Engineering a nanobody against a ParB/Sulfiredoxin domain-containing protein

The site examined here posed a mixed chemical problem. On the target, a ParB/Sulfiredoxin domain-containing protein from Mycobacteriaceae, the acidic side chain of Glu119 lay close to greasy Ile123 on one helix, while Lys28, Ile29 and Ala32 on another helix offered a second, largely aliphatic surface. A binder therefore had to satisfy a negative charge and cover hydrophobic side chains within one small footprint. Structures and binding effects alike were computed by a model; nothing was measured at the bench.

Target sequence: MPENTGRIPDDRVKSENYGMHYDPRNEKIVEAARAVPDEKWKQLPVVNLPARTTLEANEDTLKKRSIDKVVNGVEPFREGYVIKLWRDQDAKLHVVDGHHRVAMYHALGKVVPVRIMDEADYIRLMGEAK

The binder was a nanobody, numbered sequentially along its chain rather than by an antibody scheme.

Starting nanobody sequence: QVQLQESGGGLVQAGGSLRLSCAASGYSGIIYLMGWYRQAPGKEREFVAAISSSGTTAYADSVKGRFTISRDNAKNTVYLQMNSLKPEDTAVYYCAAQPGLDSVTPYWGQGTQVTVSS

In silico complex, binder last:
């Protein structure tokens, strides 16, 4: 682990405060999964994860103000936003997109609706025309 | 630039077997994803099978249990073992390669004809 300088900007918070473990090593796989069209993602089932299930993230910090606006009721939280996750070969779940949305789900103590893609899903979905 | 060379196509009687090979050249690393597509006359090109550099495979439903894909990472070569062939498998078979996860457009071979007679 590199020496932690301990400094993040005042308008940022650690993603670990919201049930995410920072791990940038799978960033290329996550980027490839993010590029898969929504219509193909929608072929995967929606599953509800228990509130505050630990997720792997490639973003170490988040915009504090964006999370606070939703948590404090300044902006409405739109339930039903389905989070896209990648399951790696160790069965760890990586956030593909929506890190701030995950933080909002977790801070509000809500179950997280997700779609989970693994490498076999990716190969099949990207190989098939539809 | 990646170049793909297919081999192993031909004429075979129904129930028979063929083994296709595709060697990639012009890429210095291990190609992430290699696979096979096929196109019968008057039909759209369809996915057959693919295999990643880690060995994860996917197959079209129409070939599951009959076709087996494999690869040799050191040679950047992919193989398709086709067993229990049916006349419906008659098509031009194309090798495809996606060198890395960030490659938007796959490379294609020129195709090899597989003809299954009844």

In the starting design, binder residues Tyr32 (CDR1) and Ser52, Ser54 and Thr56 (CDR2) all hydrogen-bonded to target Glu119. Thr56 also packed against Glu119, Ala120 and Ile123. Leu33 in CDR1 covered Ile123, and Ala58 in CDR2 lay against Ile123 and Arg124. From the framework, Tyr37 hydrogen-bonded to the backbone of Gly127 and packed on that residue, while Phe47 packed on Gly127 and Glu128. Leu101 in CDR3 covered Lys28, Ile29 and Ala32. Each mutant below was compared with the incumbent, the best design at that point, which was at first the starting design.

1. The first mutant combined Leu33Pro + Thr56Phe. Leu33 packed on target Ile123; Thr56 hydrogen-bonded to Glu119 and packed on Glu119, Ala120 and Ile123. Grafting the pair onto the incumbent was predicted to loosen its grip on the target severely, and the incumbent was kept. The model gave no reliable placement, so new contacts could not be read. Phenylalanine's inability to hydrogen-bond through its side chain may have contributed, but the two effects were not separated.

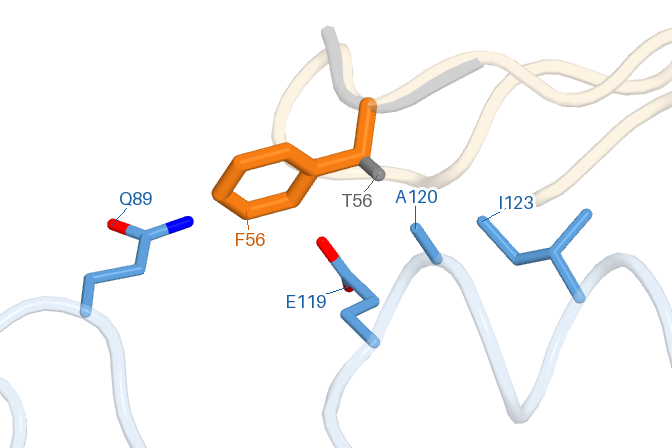
Close-up of Thr56Phe laid onto the earlier design's pose, with the old side chain in gray, the new one in orange and target residues Gln89, Glu119, Ala120 and Ile123 in blue. Throughout, dashed lines are the polar contacts of just the one model drawn; the discussion ignores those that don't recur across predictions.

2. The next mutant carried Thr56Arg + Gln98Ile. Thr56 had the contacts just described, and Gln98, in CDR3, made only marginal contact with target Tyr122. Predicted binding strength for this mutant seemed far lower than for the incumbent, which was retained. Its pose was too uncertain to interpret. Arginine's positive charge should in principle suit Glu119, so its greater bulk may have been the difficulty, although Gln98Ile could equally have been at fault.

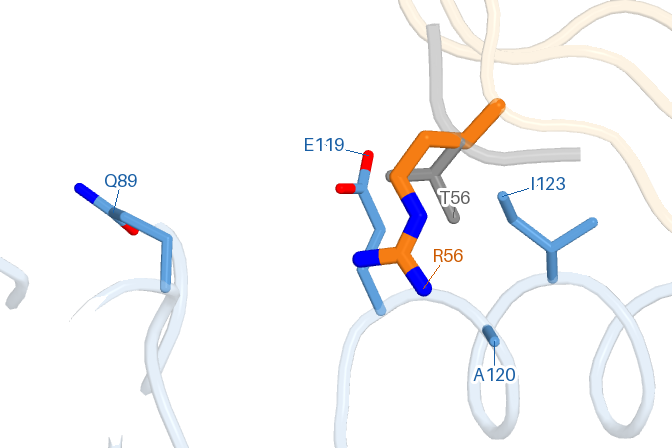
Close-up of Thr56Arg with target residues Gln89, Glu119, Ala120 and Ile123.

3. Tyr32Phe + Thr57Leu altered CDR1 and CDR2 together. Tyr32 hydrogen-bonded to target Glu119, whereas Thr57 only grazed Ala120. The model's prediction was that the pair likely disfavored complex formation, and by a large margin; the incumbent stood. No trustworthy contacts emerged for either new residue. Phenylalanine lacks tyrosine's hydroxyl and so could not replace its hydrogen bond, a plausible but unisolated cause.

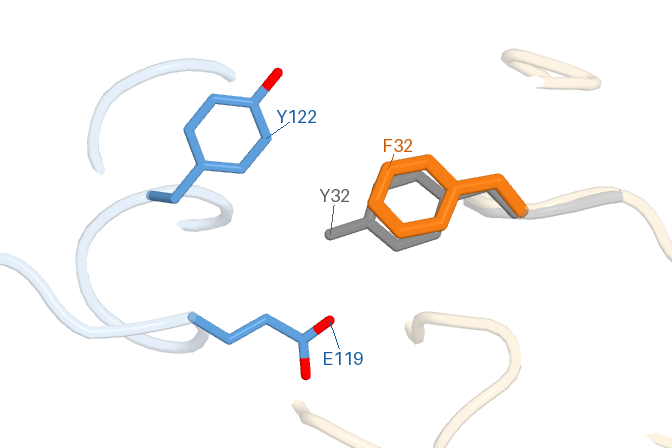
Close-up of Tyr32Phe laid onto the earlier design's pose, with target residues Glu119 and Tyr122.

4. Ala50Leu + Thr56Ile placed two larger aliphatic side chains in CDR2. Ala50 had touched target Ile123 only lightly, while Thr56 both hydrogen-bonded to Glu119 and packed on Glu119, Ala120 and Ile123. Grafting the pair onto the incumbent was predicted to loosen its grip on the target, a clear loss, and the incumbent remained. Leu50 now packed on Ile123 and Ile56 kept all of Thr56's packing, but the hydrogen bond to Glu119 disappeared, as did Leu101's packing on Lys28. The added greasy contact apparently did not repay the lost polar one.

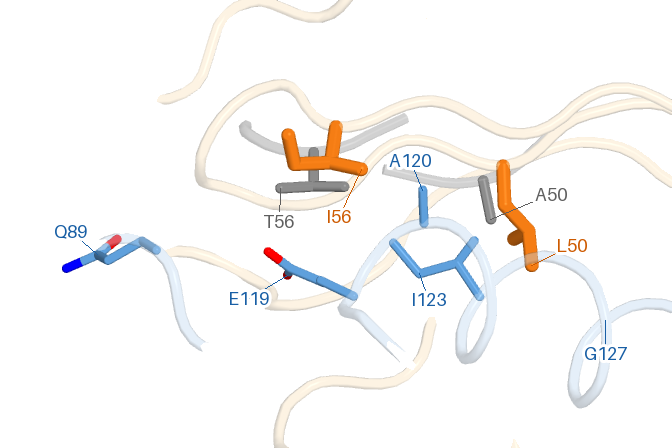
Close-up of Thr56Ile and Ala50Leu with target residues Gln89, Glu119, Ala120, Ile123 and Gly127.

5. Thr57Ala + Val104Leu changed one residue in CDR2 and one in CDR3. Thr57 grazed target Ala120, and Val104 had no steady target contact. Predicted binding strength for this mutant seemed clearly higher than for the incumbent, so it became the new incumbent, carrying Ala57 and Leu104 forward. Ala57 still only grazed Ala120 and Leu104 touched nothing steadily. The contacts therefore did not explain the gain, nor could it be assigned to either substitution.

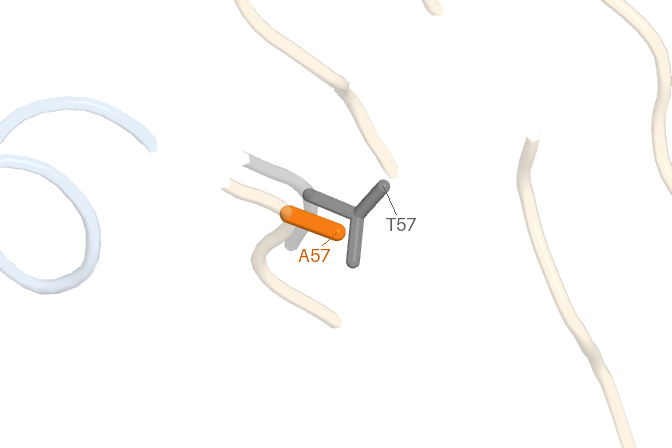
Close-up of Thr57Ala, with no target residue near enough to be drawn.

6. Leu33His + Ser52Gln was tested next. Leu33 packed on target Ile123, and Ser52 hydrogen-bonded to Glu119. By prediction, the pair likely disfavored complex formation strongly, and the incumbent was unchanged. The model did not settle on a dependable pose. Histidine is more polar than leucine and probably a poorer partner for isoleucine, while glutamine is much larger than serine; either could have caused the loss.

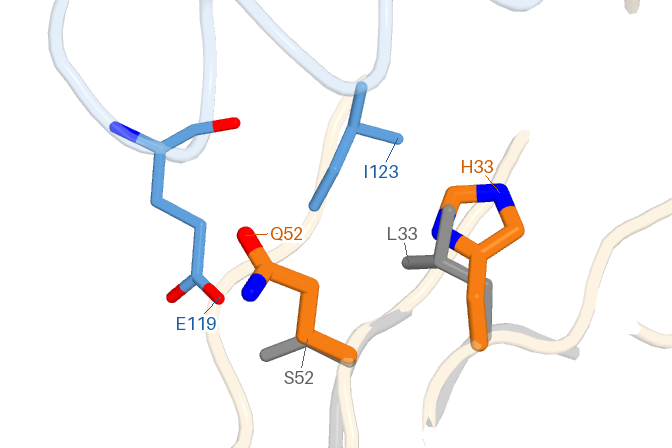
Close-up of Leu33His and Ser52Gln laid onto the earlier design's pose, with target residues Glu119 and Ile123.

7. Pro99Leu replaced a CDR3 residue that had no steady contact with the target. Grafting it onto the incumbent was predicted to leave its grip on the target essentially unchanged, and the substitution was not carried forward. Leu99 likewise made no steady contact, though neighboring Leu101 gained packing on target Tyr122. That extra contact evidently brought no predicted benefit here.

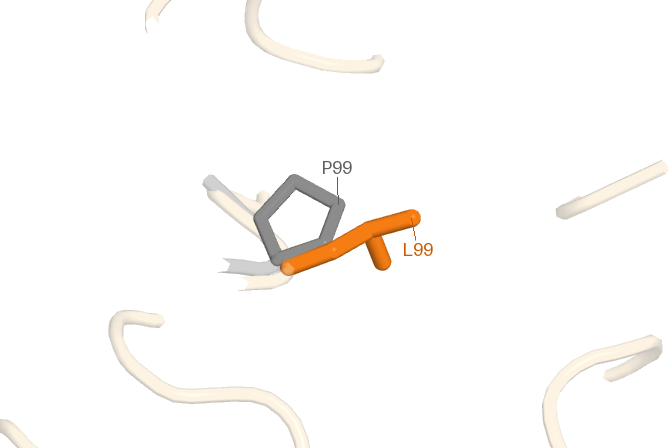
Close-up of Pro99Leu, with no target residue near enough to be drawn.

8. Ser52Phe was made alone, replacing the serine that hydrogen-bonded to target Glu119. Predicted binding strength for the mutant seemed far lower than for the incumbent, which was kept. The modelled interface was not defined well enough to list contacts. Phenylalanine is both much larger than serine and unable to hydrogen-bond through its side chain, so it was probably ill suited to a place beside an acid.

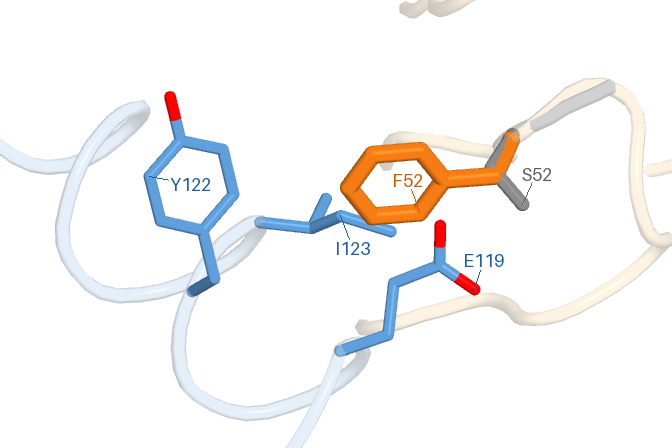
Close-up of Ser52Phe laid onto the earlier design's pose, with target residues Glu119, Tyr122 and Ile123.

9. Asp102Tyr changed a CDR3 residue without steady target contact. The substitution likely disfavored complex formation, a clear predicted loss, and the incumbent held. Yet Tyr102 hydrogen-bonded to the backbone of target Lys28 and to Glu31, and also packed on Glu31. The contacts did not account for the result; a longer list of interactions was no guarantee of stronger predicted binding.

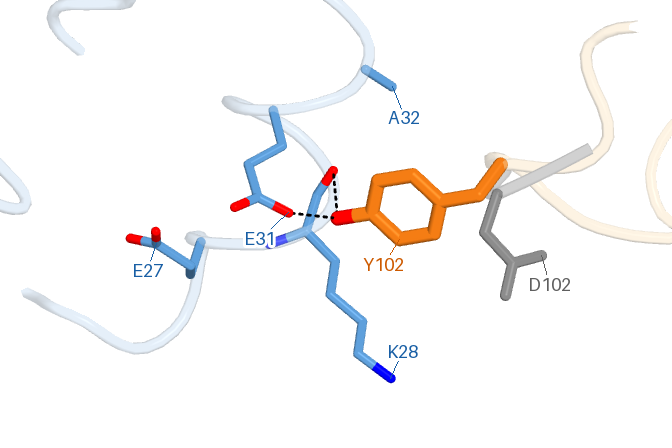
Close-up of Asp102Tyr with target residues Glu27, Lys28, Glu31 and Ala32.

10. Tyr32Asp, a single substitution, removed the CDR1 tyrosine that hydrogen-bonded to target Glu119. Grafting it onto the incumbent was predicted to loosen its grip on the target drastically, so the incumbent stayed. No contacts could be assigned with confidence. Aspartate would normally be negatively charged, and repulsion from Glu119 was the likely reason.

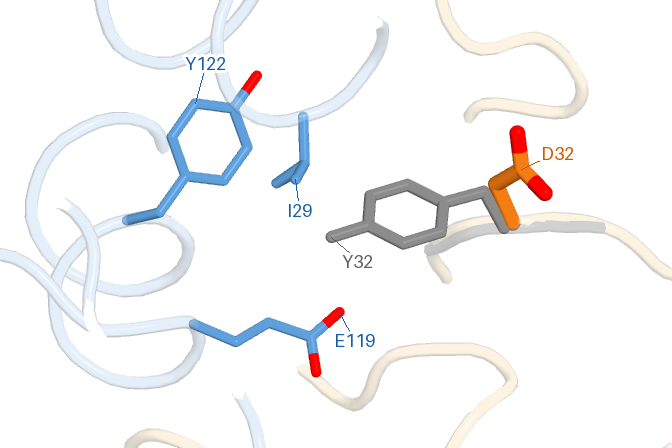
Close-up of Tyr32Asp laid onto the earlier design's pose, with target residues Ile29, Glu119 and Tyr122.

11. Ala57Ile enlarged the CDR2 alanine that grazed target Ala120. Predicted binding strength seemed clearly lower than for the incumbent, and Ala57 was retained. Ile57 lost even that slight touch and had no steady target contact. The larger side chain was probably less easily accommodated.

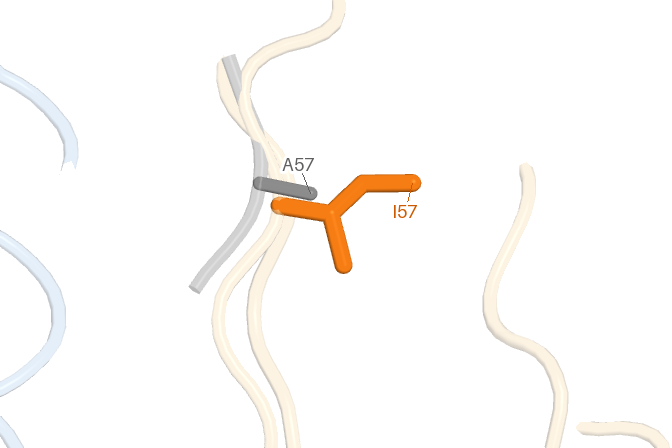
Close-up of Ala57Ile, with no target residue near enough to be drawn.

12. Leu33Met exchanged one hydrophobic CDR1 residue for another; Leu33 packed on target Ile123. By prediction, the substitution likely disfavored complex formation, a plain loss, and the incumbent was kept. Met33 still packed on Ile123, but Phe47 no longer packed on Glu128. Hydrophobic character alone was apparently not sufficient at this position, and leucine's shape may have suited it better.

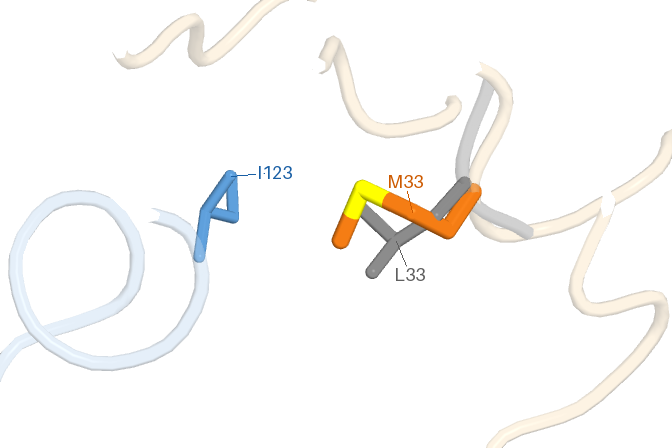
Close-up of Leu33Met with target residue Ile123.

13. Gln98Arg altered the CDR3 residue that had only brushed target Tyr122. Grafting it onto the incumbent was predicted to improve its grip on the target clearly, and the mutant became the new incumbent, with Arg98 carried forward. Arg98 hydrogen-bonded to Tyr122. Arginine's longer, polar side chain probably turned a marginal contact into a defined one.

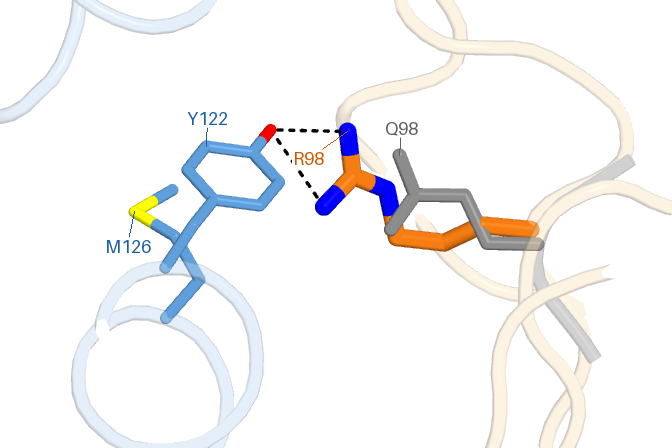
Close-up of Gln98Arg with target residues Tyr122 and Met126.

14. Gly55Arg + Pro106Phe introduced two large side chains, in CDR2 and CDR3, where neither original residue held a steady target contact. Predicted binding strength seemed far lower than for the incumbent, which stood. Arg55 still found no steady partner, and Phe106 touched target Met126 only lightly. These contacts did not explain so large a loss, and the responsible substitution remained unknown.

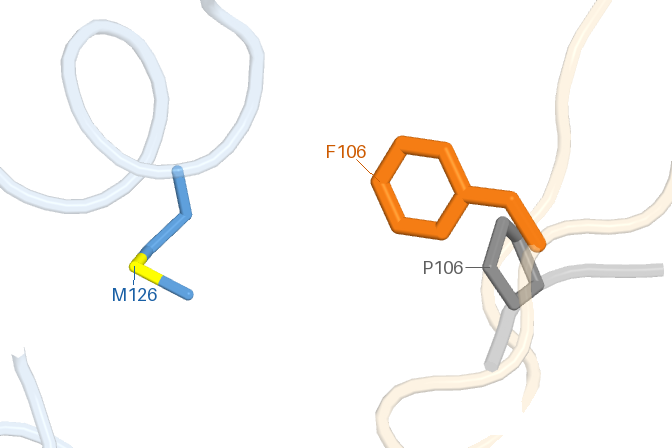
Close-up of Pro106Phe with target residue Met126.

15. Tyr32Asn + Thr56Tyr changed two residues that both hydrogen-bonded to target Glu119; Thr56 also packed on Glu119, Ala120 and Ile123. The pair likely disfavored complex formation, with a large predicted loss, and the incumbent was retained. The pose could not be trusted in detail. Both replacements are polar, so polarity alone evidently did not preserve the site; the changed side-chain sizes may have mattered.

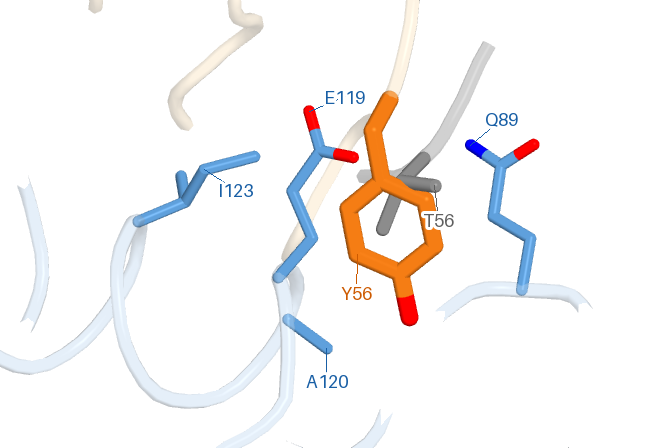
Close-up of Thr56Tyr with target residues Gln89, Glu119, Ala120 and Ile123.

16. Ser52Thr made a small change to the CDR2 serine that hydrogen-bonded to target Glu119. Grafting it onto the incumbent was predicted to loosen its grip on the target greatly, and Ser52 was kept. Again the model offered no secure placement. Since threonine keeps a hydroxyl, its additional methyl group was the likelier problem, which suggests little spare room here.

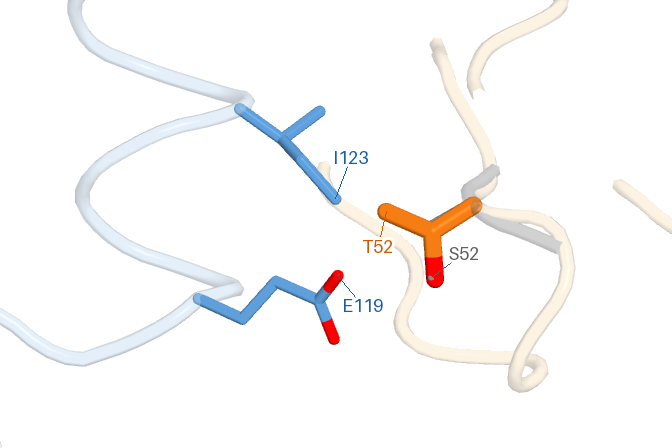
Close-up of Ser52Thr laid onto the earlier design's pose, with target residues Glu119 and Ile123.

17. Gly100Arg + Pro106Gln modified two CDR3 residues without steady target contacts. Predicted binding strength seemed clearly higher than for the incumbent, so the mutant replaced it, carrying Arg100 and Gln106 forward. Neither new residue contacted the target steadily, but Leu101 gained packing on target Tyr122. The same gain had accompanied Pro99Leu without benefit, so it could not fully explain the improvement, and the two substitutions were not separated.

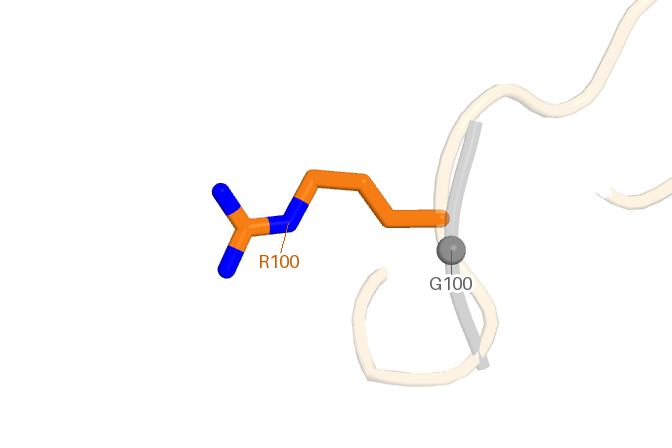
Close-up of Gly100Arg, with no target residue near enough to be drawn.

18. Ala57Ser returned a hydroxyl to the CDR2 position that grazed target Ala120. The substitution likely left complex formation unaffected, according to the model, and Ala57 was retained. Ser57 touched Ala120 just as lightly. Serine is nearly as small as alanine, which fits the neutral result.

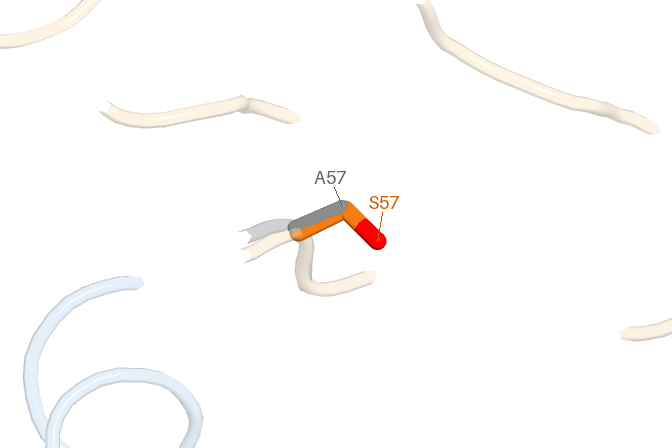
Close-up of Ala57Ser, with no target residue near enough to be drawn.

The best design overall was thus the mutant from paragraph 17, which carried Thr57Ala, Val104Leu, Gln98Arg, Gly100Arg and Pro106Gln. Its predicted binding was far stronger than that of the starting design, and its interface was modelled with confidence.

Final nanobody sequence: QVQLQESGGGLVQAGGSLRLSCAASGYSGIIYLMGWYRQAPGKEREFVAAISSSGTAAYADSVKGRFTISRDNAKNTVYLQMNSLKPEDTAVYYCAARPRLDSLTQYWGQGTQVTVSS

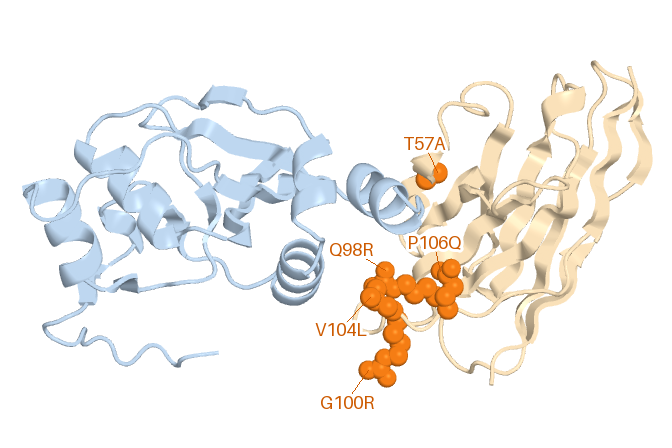
The whole final complex, with the target in pale blue, the binder in pale orange and the side chains that differ from the start shown as orange spheres.

Taken together, the predictions favored a binder that met target Glu119 with compact hydrogen-bonding groups. Ser52 was the strictest case: even threonine was costly, so a small serine was preferred. Tyr32 also appeared important, and an acid there was strongly disfavored. At position 56, threonine combined a hydrogen bond with packing; every replacement tried accompanied a loss, though always alongside another substitution.

Against Ile123, leucine at position 33 was favored over methionine, while proline and histidine fared badly only in combinations. Position 57 seemed to want a small residue, with alanine and serine equivalent and isoleucine worse. At position 98, arginine was favored for its hydrogen bond to Tyr122. Leu101, never itself substituted, supplied the hydrophobic cover over Lys28, Ile29 and Ala32.

The benefits of Leu104, Arg100 and Gln106 remained tied to the pairs in which they arose. The predictions advised against bulk in the tightly packed part of CDR2, negative charge near Glu119, and the assumption that added contacts must help, as Asp102Tyr showed.